Nanobody design against a Eubacteriales sigma factor

A tryptophan flanked by other hydrophobic side chains marked the largely helical site on the target, a sigma factor from Eubacteriales. All structures and binding outcomes here were computed, not measured.

Target: MGYSQSALVEGIKNKDVLAYEYMINKYTKTIYCLAYNILCQSLNREDIEECVSDVFLDAWVKINDFDQEKGNFRTWLLILTKCKALIYKRKKVLQMLLLSKD

Starting nanobody: EVQLVESGGGLVQPGGSLRLSCAASGRTSSTLAMGWYRQAPGKGRELVAGILARNGETGYADSVKGRFTISRDNAKNTLYLQMNSLRPEDTAVYYCAFGVRLPFGGGFRVITYWGQGTLVTVSS

Backbone model:
Amino acid sequence: MGYSQSALVEGIKNKDVLAYEYMINKYTKTIYCLAYNILCQSLNREDIEECVSDVFLDAWVKINDFDQEKGNFRTWLLILTKCKALIYKRKKVLQMLLLSKD
Amino acid sequence: EVQLVESGGGLVQPGGSLRLSCAASGRTSSTLAMGWYRQAPGKGRELVAGILARNGETGYADSVKGRFTISRDNAKNTLYLQMNSLRPEDTAVYYCAFGVRLPFGGGFRVITYWGQGTLVTVSS
């Protein structure tokens, strides 16, 4: 069973459990690879997996911001992933600075 | 493992109301979304209403908007569907579903658990 982009977006907007299942199962590896490439020198695997989970949650909350006329859903997810990963990276750097003794 | 048990179905006249309940047990802490689906004789299963666990946002099929309300009680781990202004075309077996996040290499998978269904019949 598959979704067209418009059917998937509508399912996410309608809180359709099956749309969420499809989205995660289809895109997790893609999102993880991008997050890993950004974070692998900064964070361990468990933290990167947390980042991936946050990307999906952000996408579901922000689905009404997605404009199908301006781009495709995969690209939009990758933009969210990059933004979230950079936030995680900056937070880790700040933590390391705060823990360093003066 | 999640177990779901629906209740509250029955026979009701057009214009009447019913409240469906779905009691969840097992490992429900990783639930991402919950919903109600229905299947009329000779038709496929369709979404009726869904609710997102993180923030409680809801969504409805067009055919039920304004008549049905999905809600949950986190303390009782129970999902509800309040069905008002029932019509004969609402006759179906109603199923609850929980989408549960499970770890999977490099991220997560979602497994959907289903209840056994509860029959709603709307007839004069």
């Amino acid at each position: 069973m598959g979704y067209s982009q418009s059917a998937l977006v509508e399912g996410i907007k309608n809180k359709d459990v099956l749309a969420y299942e499809y989205m995660i199962n289809k895109y997790t590896k893609t999102i993880y690879c991008l997050a890993y490439n950004i974070l692998c020198q900064s964070l361990n695997r468990e933290d990167i997996e947390e980042c991936v989970s946050d990307v999906f949650l952000d996408a579901w909350v922000k689905i009404n911001d997605f404009d199908q006329e301006k781009g495709n859903f995969r690209t939009w997810l990758l933009i969210l992933t990059k933004c979230k990963a950079l936030i995680y990276k900056r937070k880790k750097v700040l933590q390391m600075l705060l823990l360093s003794k003066d | 493992e999640v177990q779901l048990v629906e209740s509250g179905g029955g026979l009701v006249q057009p214009g009447g109301s019913l409240r469906l309940s779905c009691a969840a047990s097992g490992r429900t802490s990783s639930t991402l979304a919950m919903g109600w689906y229905r299947q009329a004789p000779g038709k496929g299963r369709e979404l009726v209403a869904g609710i997102l666990a993180r923030n409680g946002e809801t969504g409805y099929a067009d055919s039920v908007k304004g008549r049905f309300t999905i809600s949950r009680d986190n303390a009782k781990n129970t999902l509800y569907l309040q069905m008002n202004s029932l019509r004969p075309e609402d006759t179906a077996v109603y199923y609850c579903a929980f989408g549960v996040r499970l770890p999977f290499g490099g991220g997560f998978r979602v497994i959907t658990y289903w209840g056994q269904g509860t029959l709603v019949t709307v007839s004069s």

Numbering is sequential along each chain, not by an antibody scheme. Initially, binder L32 and L52 rested on that tryptophan, W60. Framework Y37 hydrogen-bonded to target D16 and the backbone of V17 and L18. In CDR3, F108 and V110 lay against target I24.

Mutant 1. G50→I with T112→V gave a large predicted loss. Binder G50 had grazed target N14 and K15, while T112 had touched target V17 and L18 and hydrogen-bonded to E21. No reliable pose emerged, so crowding by isoleucine and loss of threonine's hydroxyl remained only possible causes.

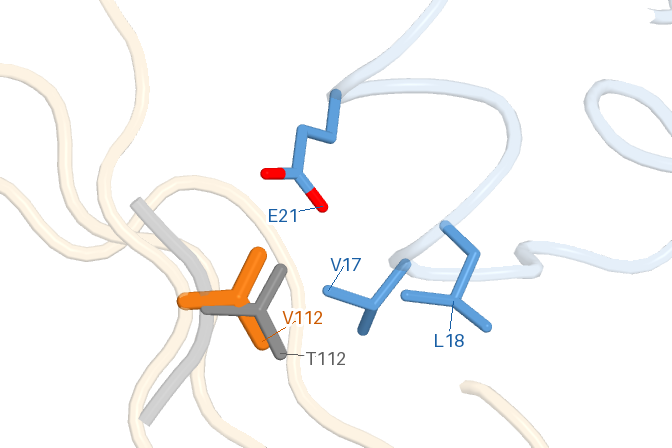
T112→V laid onto the earlier pose, with the old side chain gray, the new orange, and target V17, L18 and E21 blue. Only one of the repeated predictions is pictured each time, with dashes for its possible hydrogen bonds; the discussion ignores those that don't recur across predictions.

Mutant 2. With I51→V and V110→D, computed binding went down sharply. Binder I51 had only brushed target K15, but V110 had rested against target E21 and I24. The mutant could not be placed confidently; aspartate probably suited neither that acidic neighbour nor the hydrophobic one.

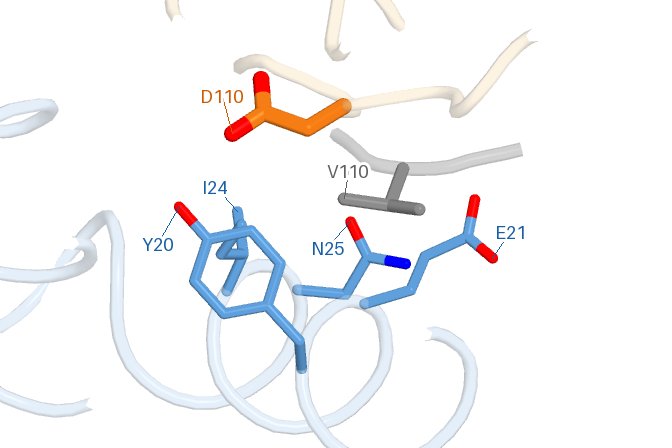
V110→D with target Y20, E21, I24 and N25.

Mutant 3. G59→F and G106→K were predicted to weaken binding greatly. Both binder glycines had made only marginal contact, and the new pose was too uncertain to explain the loss.

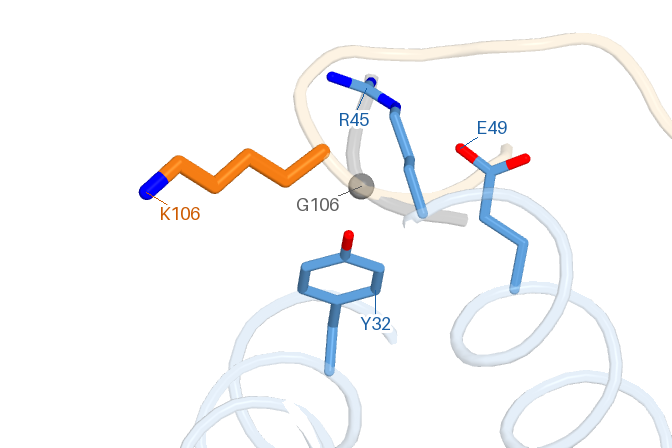
G106→K with target Y32, R45 and E49.

Mutant 4. R109→N with T112→V brought a large predicted loss. Binder R109 had merely skimmed target I24 and N25, and no dependable pose resulted. Two losses sharing T112→V suggested that its hydrogen bond to target E21 mattered, though neither isolated the swap.

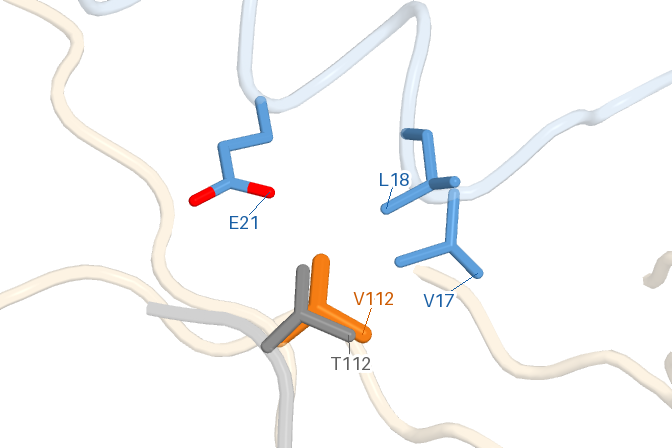
T112→V laid onto the earlier pose, with target V17, L18 and E21.

Mutant 5. R54→L and F104→Y gave a predicted gain and were carried forward. In CDR2, R54 had leaned on target L57, whereas L54 scarcely reached target V61. Binder position 104 made no lasting contact either way, so the contacts left the gain unexplained.

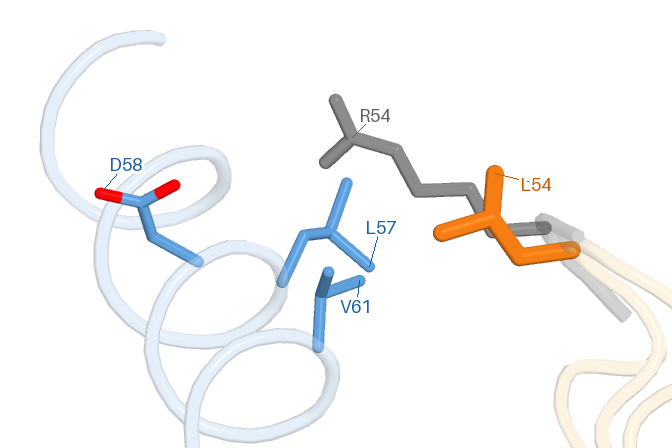
R54→L with target L57, D58 and V61.

Mutant 6. After L32→Y and T58→A, computed binding went down relative to the best design so far. The CDR1 tyrosine lay on target Y20 and I24 instead of W60, and binder A33 lost target Y20. Binder position 58 still grazed target K15. The larger ring may have fitted awkwardly.

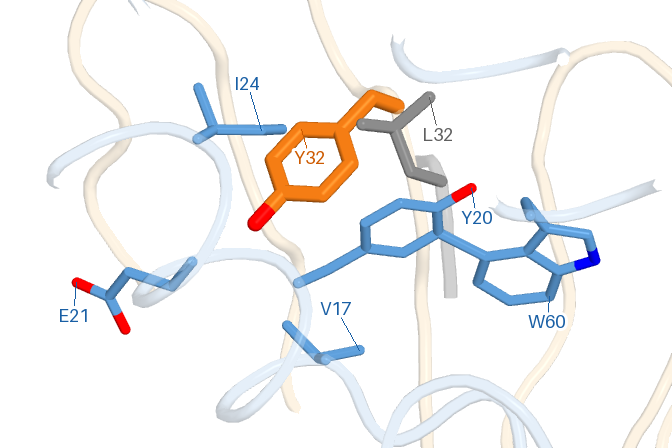
L32→Y with target Y20, I24 and W60.

Mutant 7. F108→Y with R109→V was predicted to weaken binding substantially. Binder F108 had nestled against target I24, S53 and F56; tyrosine instead met target T28 and E49. Binder position 109 stayed peripheral. The added hydroxyl was perhaps unwelcome in that mostly nonpolar patch.

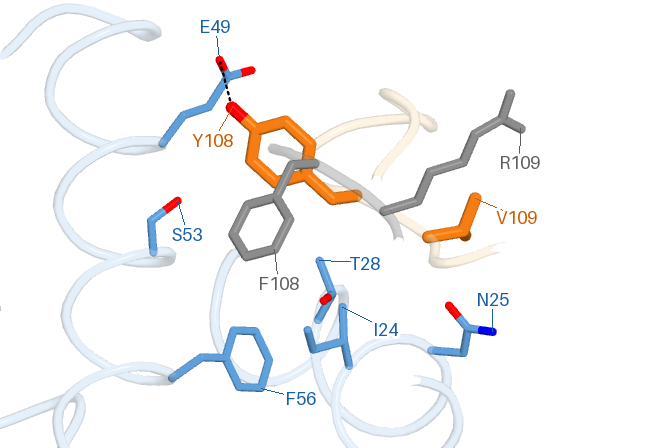
F108→Y and R109→V with target I24, N25, T28, E49, S53 and F56.

Mutant 8. With E57→A and G99→L, computed binding went up sharply, and both swaps were kept. Binder G99 had hardly reached target V17, but leucine lay against target Y20 and E21, plausibly filling a gap. A57 gave up a salt bridge to target K15, while binder R101 gained one to target E50. Either swap could have contributed.

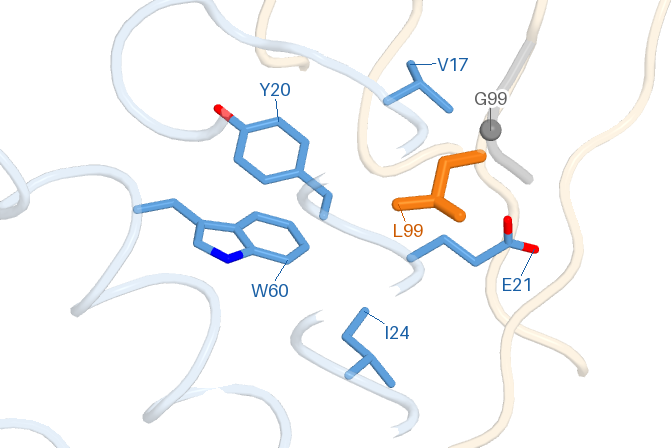
G99→L with target V17, Y20 and E21.

Mutant 9. T58→R and I111→L produced a predicted loss. Both binder positions kept their faint contacts, with target K15 and E21 respectively. The cost may have been indirect, since binder R101 lost its salt bridge to target E50.

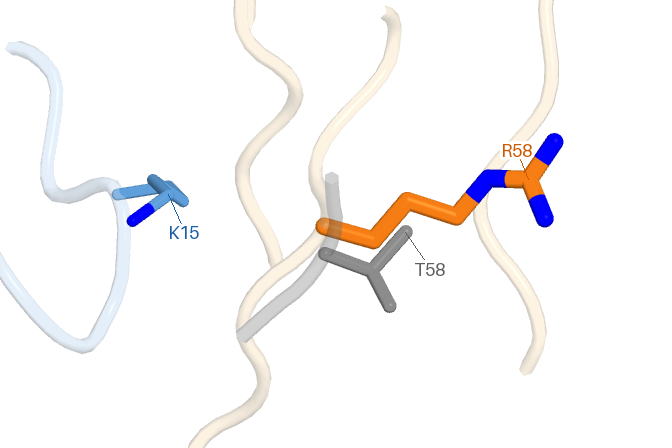
T58→R with target K15.

Mutant 10. G50→H with G107→Y sent computed binding far down. Histidine reached target K15 and W60, while tyrosine traded a backbone hydrogen bond to target E49 for contact with target T28, K29 and Y32. Binder L32 lost target W60 and binder A33 lost target Y20, suggesting that new bulk displaced existing packing.

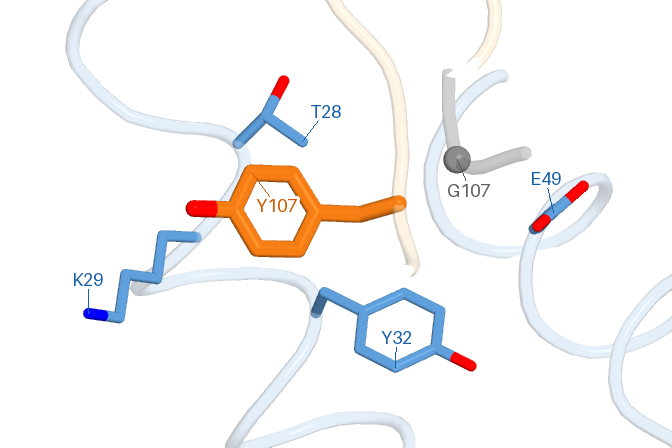
G107→Y with target T28, K29, Y32 and E49.

Mutant 11. L32→Y and T58→A, tried again, were predicted to strengthen binding and joined the best design so far. Binder Y32 now kept target W60, added I24 and L57, and hydrogen-bonded to S53; binder A58 remained marginal. Only E57→A and G99→L distinguished this from mutant 6. Perhaps L99, by occupying target Y20, steered the ring into a better position.

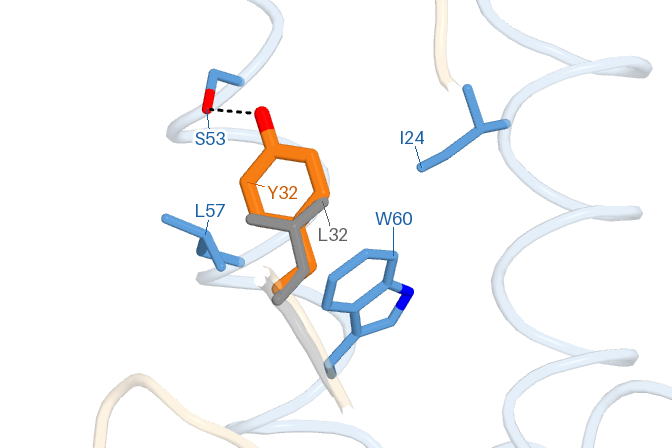
L32→Y with target I24, S53, L57 and W60.

Mutant 12. G50→E and G107→L caused a large predicted loss. Where the glycines had made glancing contacts, glutamate met target W60 and leucine met target K29 and Y32. The pose shifted, and the binder's own Y32 left target L57 and W60, again suggesting crowding.

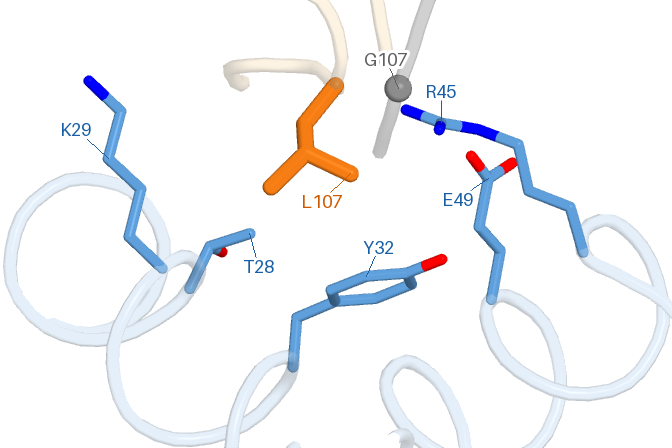
G107→L with target K29, Y32, R45 and E49.

Mutant 13. With R101→Y and G106→P, computed binding went down steeply. Neutral tyrosine could not replace arginine's salt bridge to target E50. Proline lost glycine's faint contact with target R45 and may also have constrained CDR3.

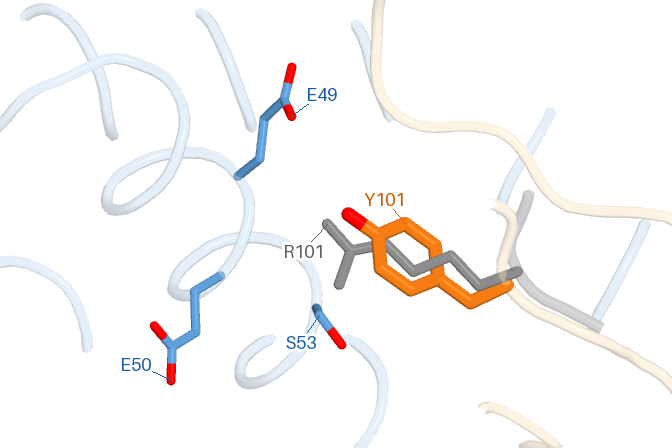
R101→Y with target E49, E50 and S53.

Mutant 14. G50→N and G107→H were predicted to weaken binding severely. Asparagine gained a hydrogen bond to the backbone of target K15, and histidine just brushed target E49. But binder Y32 lost target L57 and W60, and binder A33 lost target Y20, apparently outweighing the new bond.

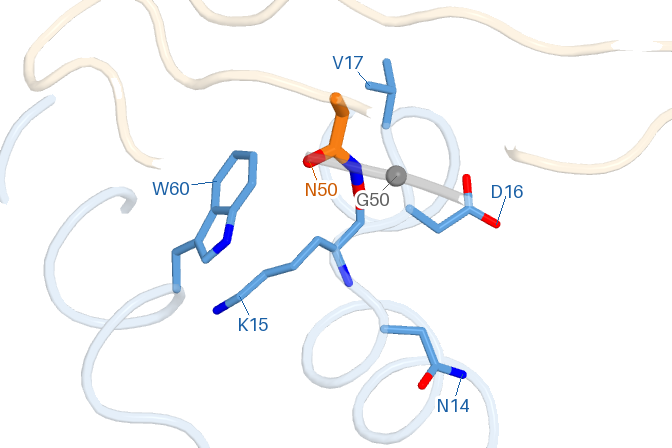
G50→N with target N14, K15 and W60.

Mutant 15. Y32→N with L99→R led to a large predicted loss. These binder positions had together covered target Y20, E21, I24, L57 and W60. No trustworthy pose emerged, but a small amide and a charged chain were probably poor substitutes on this largely hydrophobic surface.

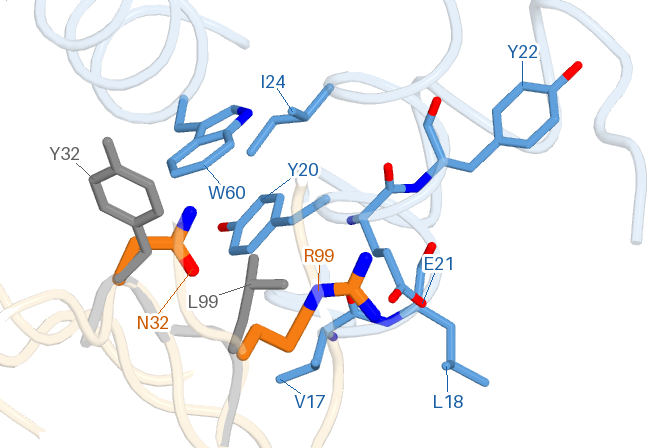
L99→R and Y32→N laid onto the earlier pose, with target Y20, E21, I24 and W60.

Mutant 16. R101→F and F108→Y drove computed binding far down. Binder position 101 lost its salt bridge to target E50, and Y108 no longer lay against target I24, S53 or F56. These changes echoed mutants 13 and 7, though their costs could not be separated.

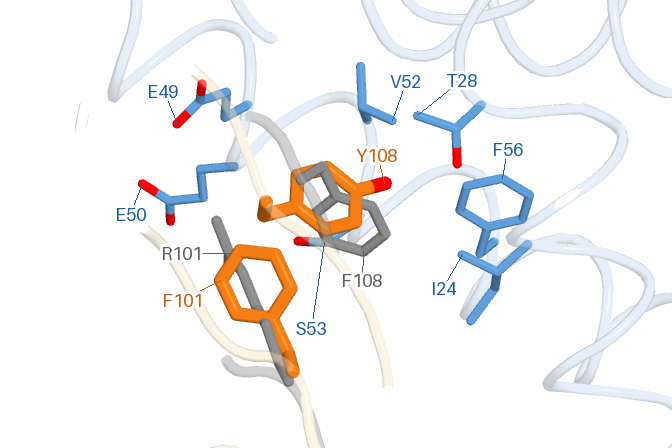
F108→Y and R101→F with target I24, E50, S53 and F56.

The best design overall was mutant 11, a large predicted gain over the start with a confidently modelled interface. It carried L32→Y, R54→L, E57→A, T58→A, G99→L and F104→Y.

Final nanobody: EVQLVESGGGLVQPGGSLRLSCAASGRTSSTYAMGWYRQAPGKGRELVAGILALNGAAGYADSVKGRFTISRDNAKNTLYLQMNSLRPEDTAVYYCAFLVRLPYGGGFRVITYWGQGTLVTVSS

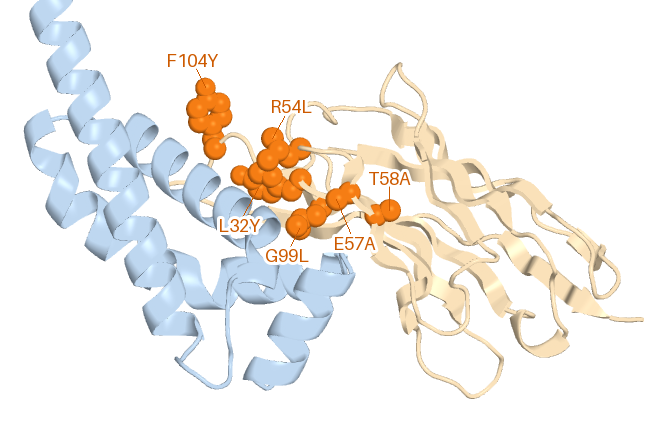
The final complex, target pale blue and binder pale orange, with side chains changed from the start as orange spheres.

The predictions favored a binder that covered the target's hydrophobic surface: tyrosine at 32 against target I24, L57 and W60, leucine at 99 against target Y20, and phenylalanine at 108 against target I24 and F56, supported by nonpolar A33, L52 and V110. The pair containing tyrosine 32 helped only once A57 and L99 were present. Around this core, they favored keeping polar partners for the target's acids: binder Y37 for D16, T112 for E21 and R101 for E50.

Because swaps came in pairs, each single-position preference remained an inference. The predictions argued against enlarging binder glycines 50 and 107, replacing glycine 106, adding a hydroxyl at 108, removing one at 112, putting charge at 99 or 110, or taking it from 101. New contacts did not pay off when they came at the expense of position 32's hold on target W60.